Client: The target is dUTPase, with this sequence: MDLSKLFDMQRELDERIEKQHPRQPDDRRIYSKLLALLVEIGELANETRCFKFWSNKGPSSKAKILEEGADVLHFLLSIGNEIHVKPSVEIIPITKISLDAQFLALYDQARLANIKEQWEWTFNLYVGLMETLGFTWDEVEAAYMRKNAVNHHRQESGY

The starting minibinder is: GLSEEEKRIGANLFIALILAYVGMRKAADDDDDDDDEEYAQDKAQFVSAAKSAYRRFLKDDPAFDEDDFENLDDAEIFAFLQRLFRLLQ

Consultant: The structures and binding effects we discuss all come from computation, and none is an experimental observation.

Client: How does the mutant F14L/I15V compare with the start?

Consultant: It ranks far higher and becomes the incumbent, the design to build on and beat. In the binder's first helix, F14 rests against target L35 and L38, whereas L14 only grazes L38. V15 keeps the contact that I15 makes with target Y107, and binder K26 stops packing against target E47. Smaller side chains may let the helix settle more comfortably, but the contacts alone don't explain the gain.

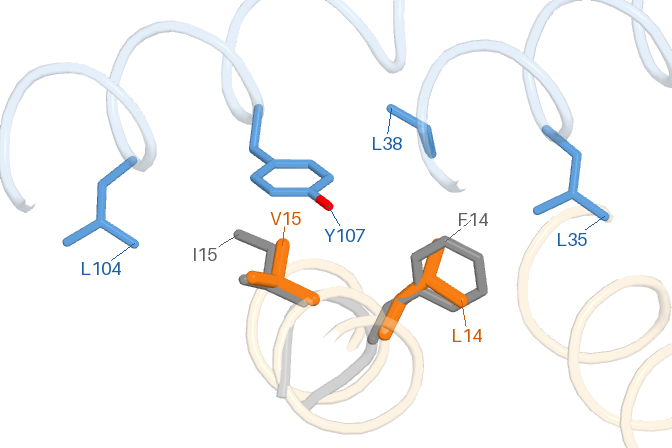
F14L/I15V near target L35, L38 and Y107, with old side chains gray, new ones orange and target residues blue. Here and below, any dashes link polar atoms that lie close in one sampled model; the text follows the consensus of the predictions, so the two can differ.

Client: What about L14I/E38Q?

Consultant: Predicted binding is much weaker, and the mutant has no reliable placement on the target. Binder E38, in the second helix, forms salt bridges with target R49 and K52, which neutral glutamine cannot reproduce. Isoleucine also brings branching next to the backbone at position 14, so either mutation could be responsible.

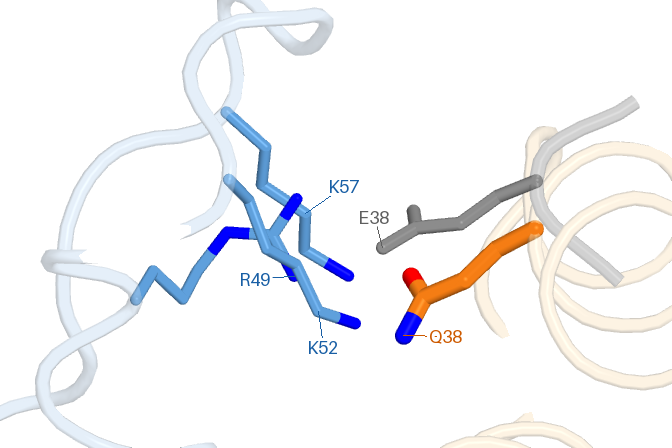
E38Q beside target R49, K52 and K57.

Client: And I18V/V22N, both in the first helix?

Consultant: That mutant ranks far lower. In the incumbent, I18 lies against target L38, and V22 fits over target G42, E43 and N46. Shortening one and making the other polar probably loosens this packing, though the new binding geometry is uncertain.

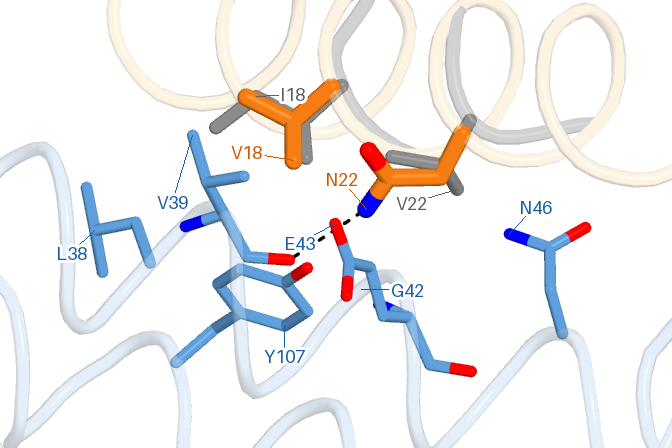
I18V/V22N with target L38, G42, E43 and N46.

Client: What does Q41A/F85Y do?

Consultant: It is predicted to weaken binding greatly. Alanine removes the hydrogen bond from binder Q41 to target W54. In the third helix, Y85 retains the ring's contacts with target Y31, L34, L35 and L38, and adds packing against R111 and a hydrogen bond to its backbone. Either those additions fail to offset the loss, or the hydroxyl carries a cost of its own.

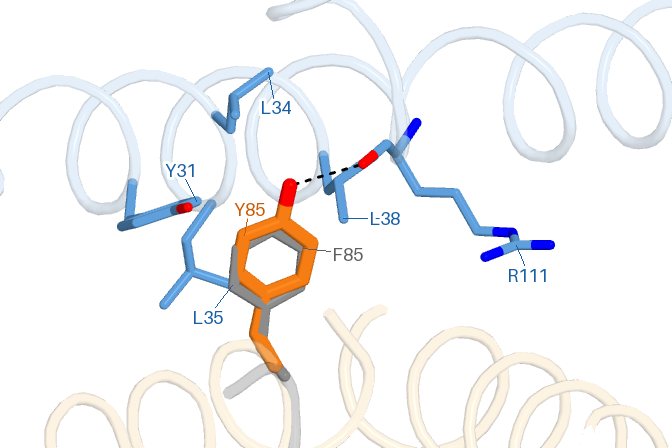
F85Y among target Y31, L34, L35, L38 and R111.

Client: How does I18G/E38D fare?

Consultant: It ranks far below the incumbent, with no dependable bound arrangement. Glycine removes the side chain that covers target L38 and tends to destabilize helices. Aspartate keeps the charge of binder E38, but may be too short to pair as well with target R49 and K52.

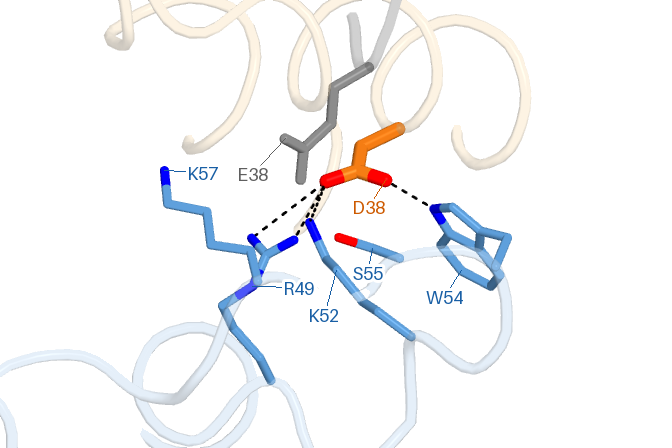
E38D near target R49, K52, W54 and S55.

Client: What happens with A11S/V22P?

Consultant: Predicted binding is far weaker, and the mutant's position on the target is unresolved. Serine adds polarity where binder A11 touches target R111. Proline cannot donate a backbone hydrogen bond, so it may distort the first helix just where V22 meets target G42, E43 and N46.

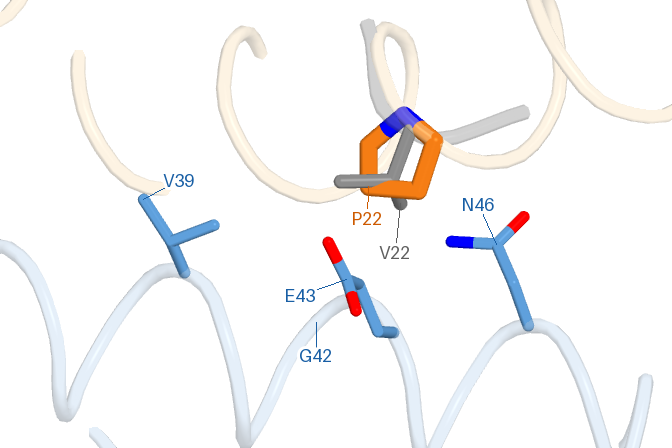
V22P opposite target V39, G42, E43 and N46.

Client: And V22H/G23T?

Consultant: This mutant also ranks much lower. Binder V22 sits close over target G42, while G23 only brushes target N46 and K52. Both replacements are bulkier and could push the helices apart, although there is no trustworthy complex to confirm crowding.

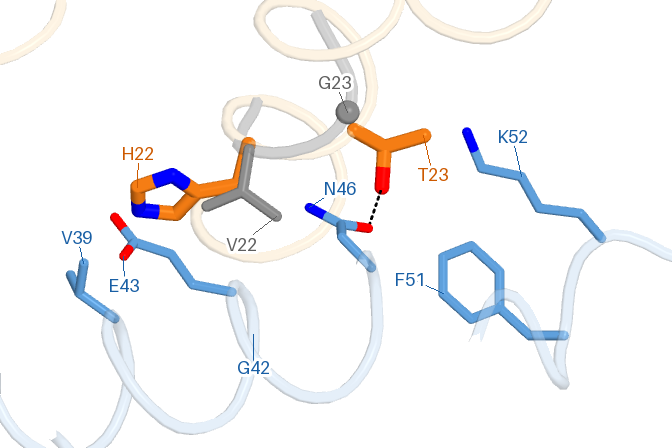
V22H/G23T alongside target G42, E43, N46 and K52.

Client: What is the result for L19D/F85E?

Consultant: The pair is predicted to weaken binding sharply, leaving no convincing fit. Binder L19 leans on target F51, and F85 covers target Y31, L34, L35 and L38. Burying carboxylates against these largely nonpolar surfaces would likely strip away their water with little in return.

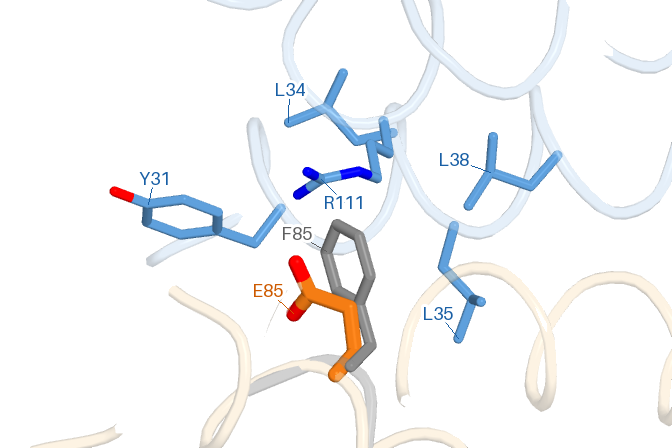
F85E, with the mutant overlaid on the incumbent's pose, near target Y31, L34, L35 and L38.

Client: How about I18Q/F85W?

Consultant: It ranks far lower, and its contacts cannot be assigned reliably. Glutamine puts a polar amide where binder I18 meets target L38. Tryptophan keeps position 85 aromatic, but may be too large for the space beside that same leucine.

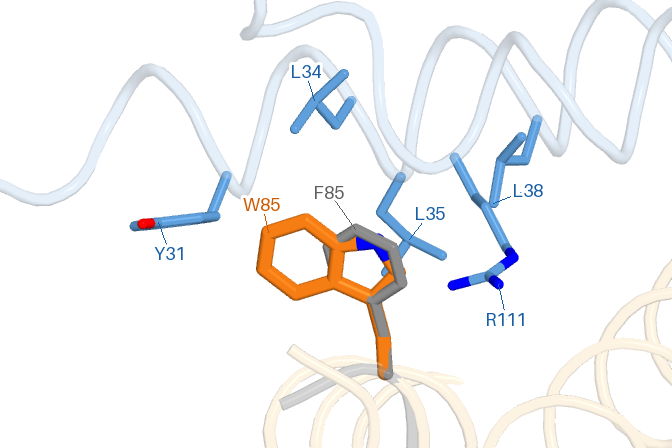
F85W, superimposed using the incumbent's pose, with target Y31, L34, L38 and R111.

Client: What does R25Y/F85Y give?

Consultant: Much weaker predicted binding. Binder R25, in the first helix, has a salt bridge with target E43, while Y25 finds no lasting partner. Y85 again hydrogen bonds to the backbone of target R111, but here leaves L35. Both mutants containing F85Y also give up a polar interaction elsewhere, so the tyrosine's own effect stays unclear.

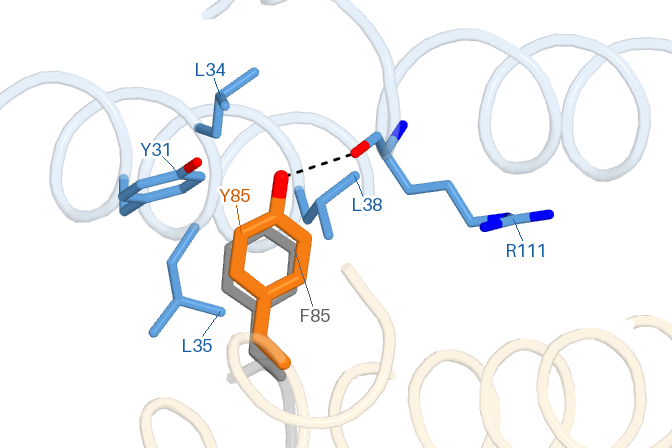
F85Y surrounded by target Y31, L34, L38 and R111.

Client: Where does L19K/G23A rank?

Consultant: Far lower, with no well-defined complex. Lysine brings a charge to the spot where binder L19 meets target F51, plausibly a poor match for leucine's nonpolar fit. Alanine adds only a methyl group near target N46 and K52, but it may contribute too.

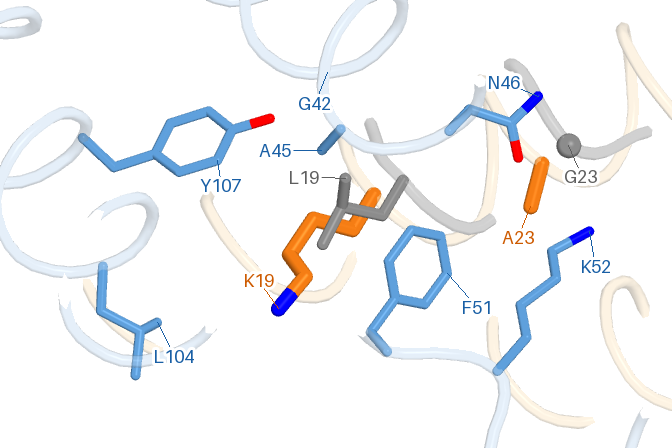
L19K/G23A near target N46, F51 and K52.

Client: And D32E/L88R?

Consultant: Predicted binding falls steeply. In a binder loop, E32 preserves the salt bridge that D32 makes with target K57. In the third helix, L88 hardly reaches target R111, and R88 now places a positive charge close to it. Repulsion between the arginines is the likelier explanation.

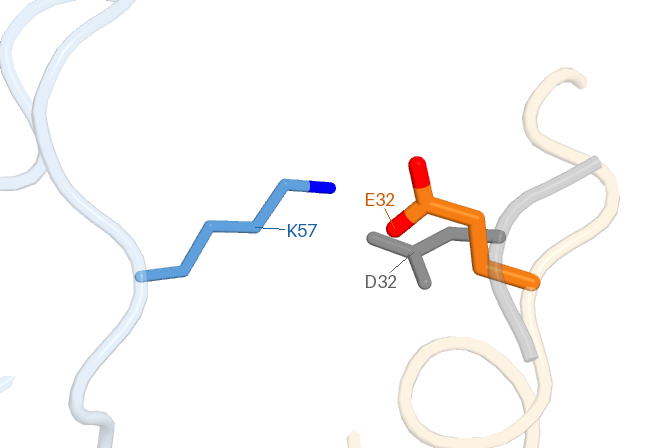
D32E next to target K57.

Client: What about A11L/D30S?

Consultant: This mutant ranks higher and becomes the incumbent. Binder A11 contacts target R111, while the longer L11 lies against both D108 and R111, probably burying more surface. Even charged residues offer carbon atoms for such packing. In the binder's loop, D30 only skims target K57 and S30 has no persistent contact. Leucine looks like the contributor, but the mutations aren't separated.

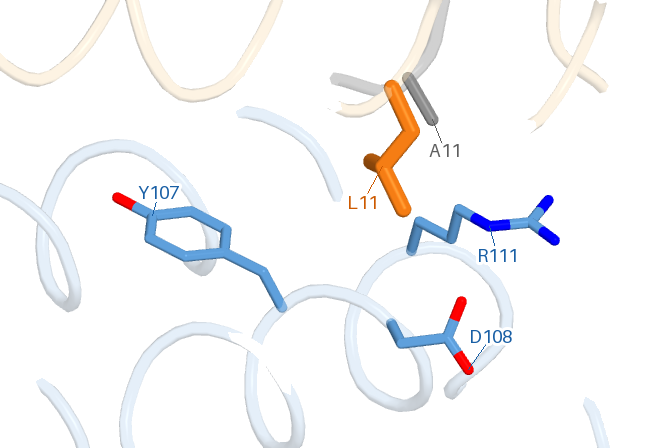
A11L facing target Y107, D108 and R111.

Client: How does L11I/V22S compare with that incumbent?

Consultant: It ranks far lower. I11 keeps target R111 but loses D108, and S22 keeps target E43 but loses G42 and N46. Binder E38 also drops a hydrogen bond to target S55. Binder L19 gains a backbone hydrogen bond to target N46, and binder K26 packs against target E47, apparently too little to make up for the thinner packing.

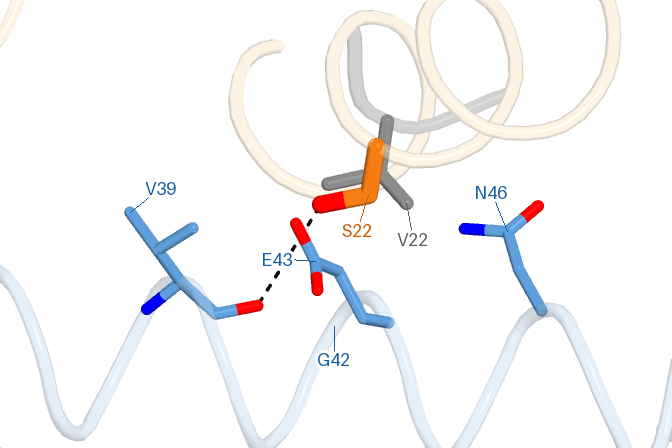
V22S beside target G42, E43 and N46.

Client: What comes of L19V/Q89Y?

Consultant: Predicted binding is much weaker, with the orientation uncertain. In this incumbent, L19 touches target G42 and F51, which valine may be too short to span. Q89, at the binder's tail, lightly contacts target Y31, L34, R111 and L112, where a rigid ring might not fit.

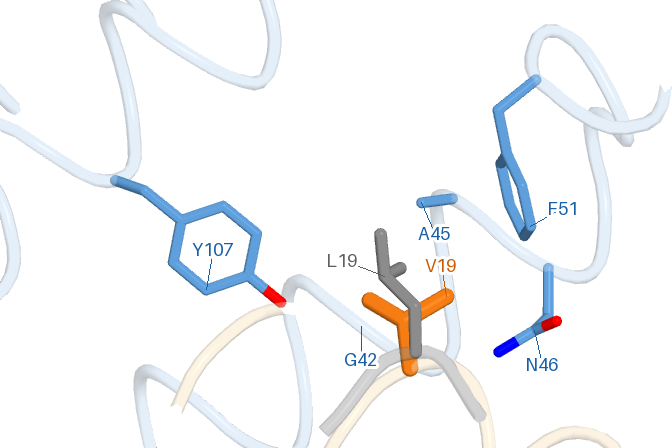
L19V near target G42, A45, N46 and F51.

Client: And E38R/F85L?

Consultant: It is predicted to weaken binding greatly. Reversing the charge of binder E38 removes its salt bridge with target R49 and hydrogen bond to S55. L85 keeps the phenylalanine's target neighbors, L34, L35, L38 and R111. Elsewhere, binder D35, Q41 and Q82 lose target K57, W54 and L35 respectively, while binder I18, Q82 and R86 pick up target V39, S32 and Y31. The pattern suggests that the second helix loosens from the target's positively charged loop.

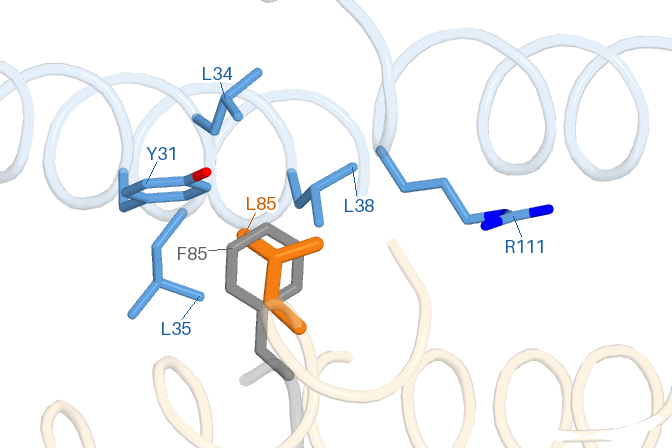
F85L among target L34, L35, L38 and R111.

Client: How does R86M/L88D do?

Consultant: Predicted binding is stronger, and both third-helix mutations enter the incumbent. R86 has only a glancing contact with target R28, whereas M86 rests on target Y31. D88 turns a marginal contact with target R111 into a salt bridge. Together with the earlier mutant containing L88R, this suggests that charge matters at position 88, although neither mutant isolates it.

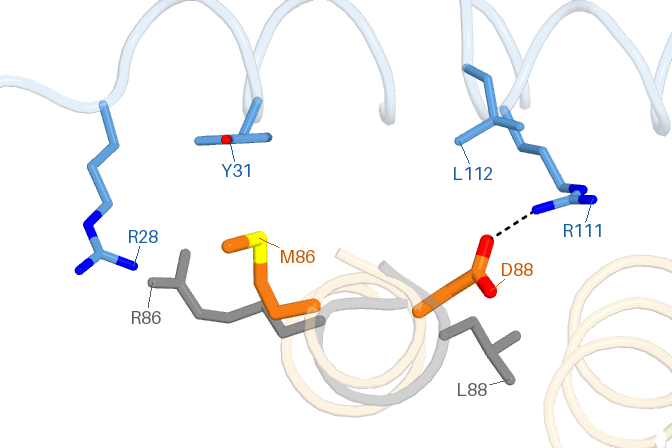
R86M/L88D with target R28, Y31 and R111.

Client: What about L11D/L19Y?

Consultant: It ranks far lower, without a credible bound structure. Aspartate replaces the leucine that lies against target D108 and R111, and may be repelled by D108. Tyrosine may be too bulky where binder L19 meets target F51.

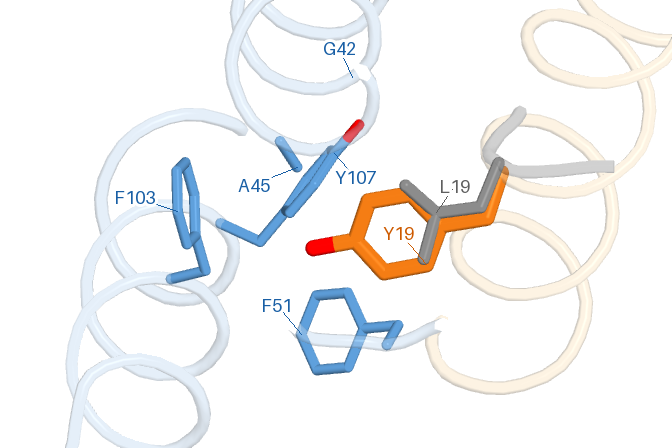
L19Y near target G42, F51, F103 and Y107.

Client: Which design ranks highest overall?

Consultant: The incumbent carrying A11L/F14L/I15V/D30S/R86M/L88D, which has a confidently modelled interface and far stronger predicted binding than the start: GLSEEEKRIGLNLLVALILAYVGMRKAADSDDDDDDEEYAQDKAQFVSAAKSAYRRFLKDDPAFDEDDFENLDDAEIFAFLQRLFMLDQ

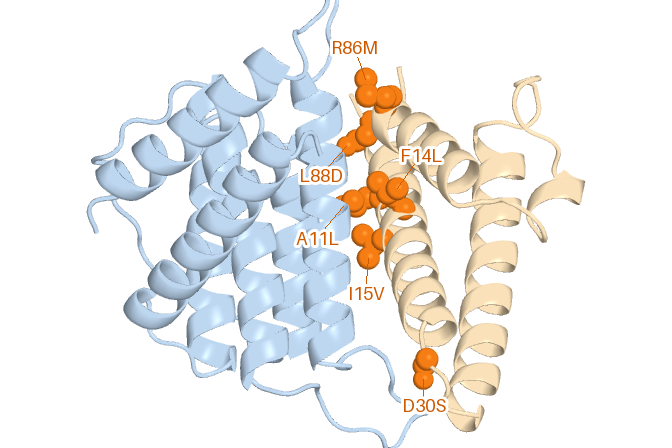
The whole final complex, with the target pale blue, the binder pale orange and side chains that differ from the start as orange spheres.

Client: So what does this target want from a binder?

Consultant: The predictions favor closely fitted nonpolar side chains bordered by complementary charges. On the binder's first helix, that means L11 against target D108 and R111, V15 on Y107, I18 on L38, L19 on F51 and compact V22 over G42, with leucine at position 14. On the third helix, F85 covers target Y31, L34, L38 and R111, and M86 adds packing on Y31.

Around that core, binder R25 and K26 pair with target E43 and E47. Acidic D35, E38 and D42 meet the target's loop at K57, R49 and K52, binder Q41 hydrogen bonds to target W54, and binder D88 pairs with target R111.

Because the mutations come in pairs, individual preferences remain inferences. Still, the predictions argue against polar or resized side chains at binder positions 18, 19 and 22, against replacing F85, against shortening, neutralizing or reversing E38, and against a positive charge facing target R111.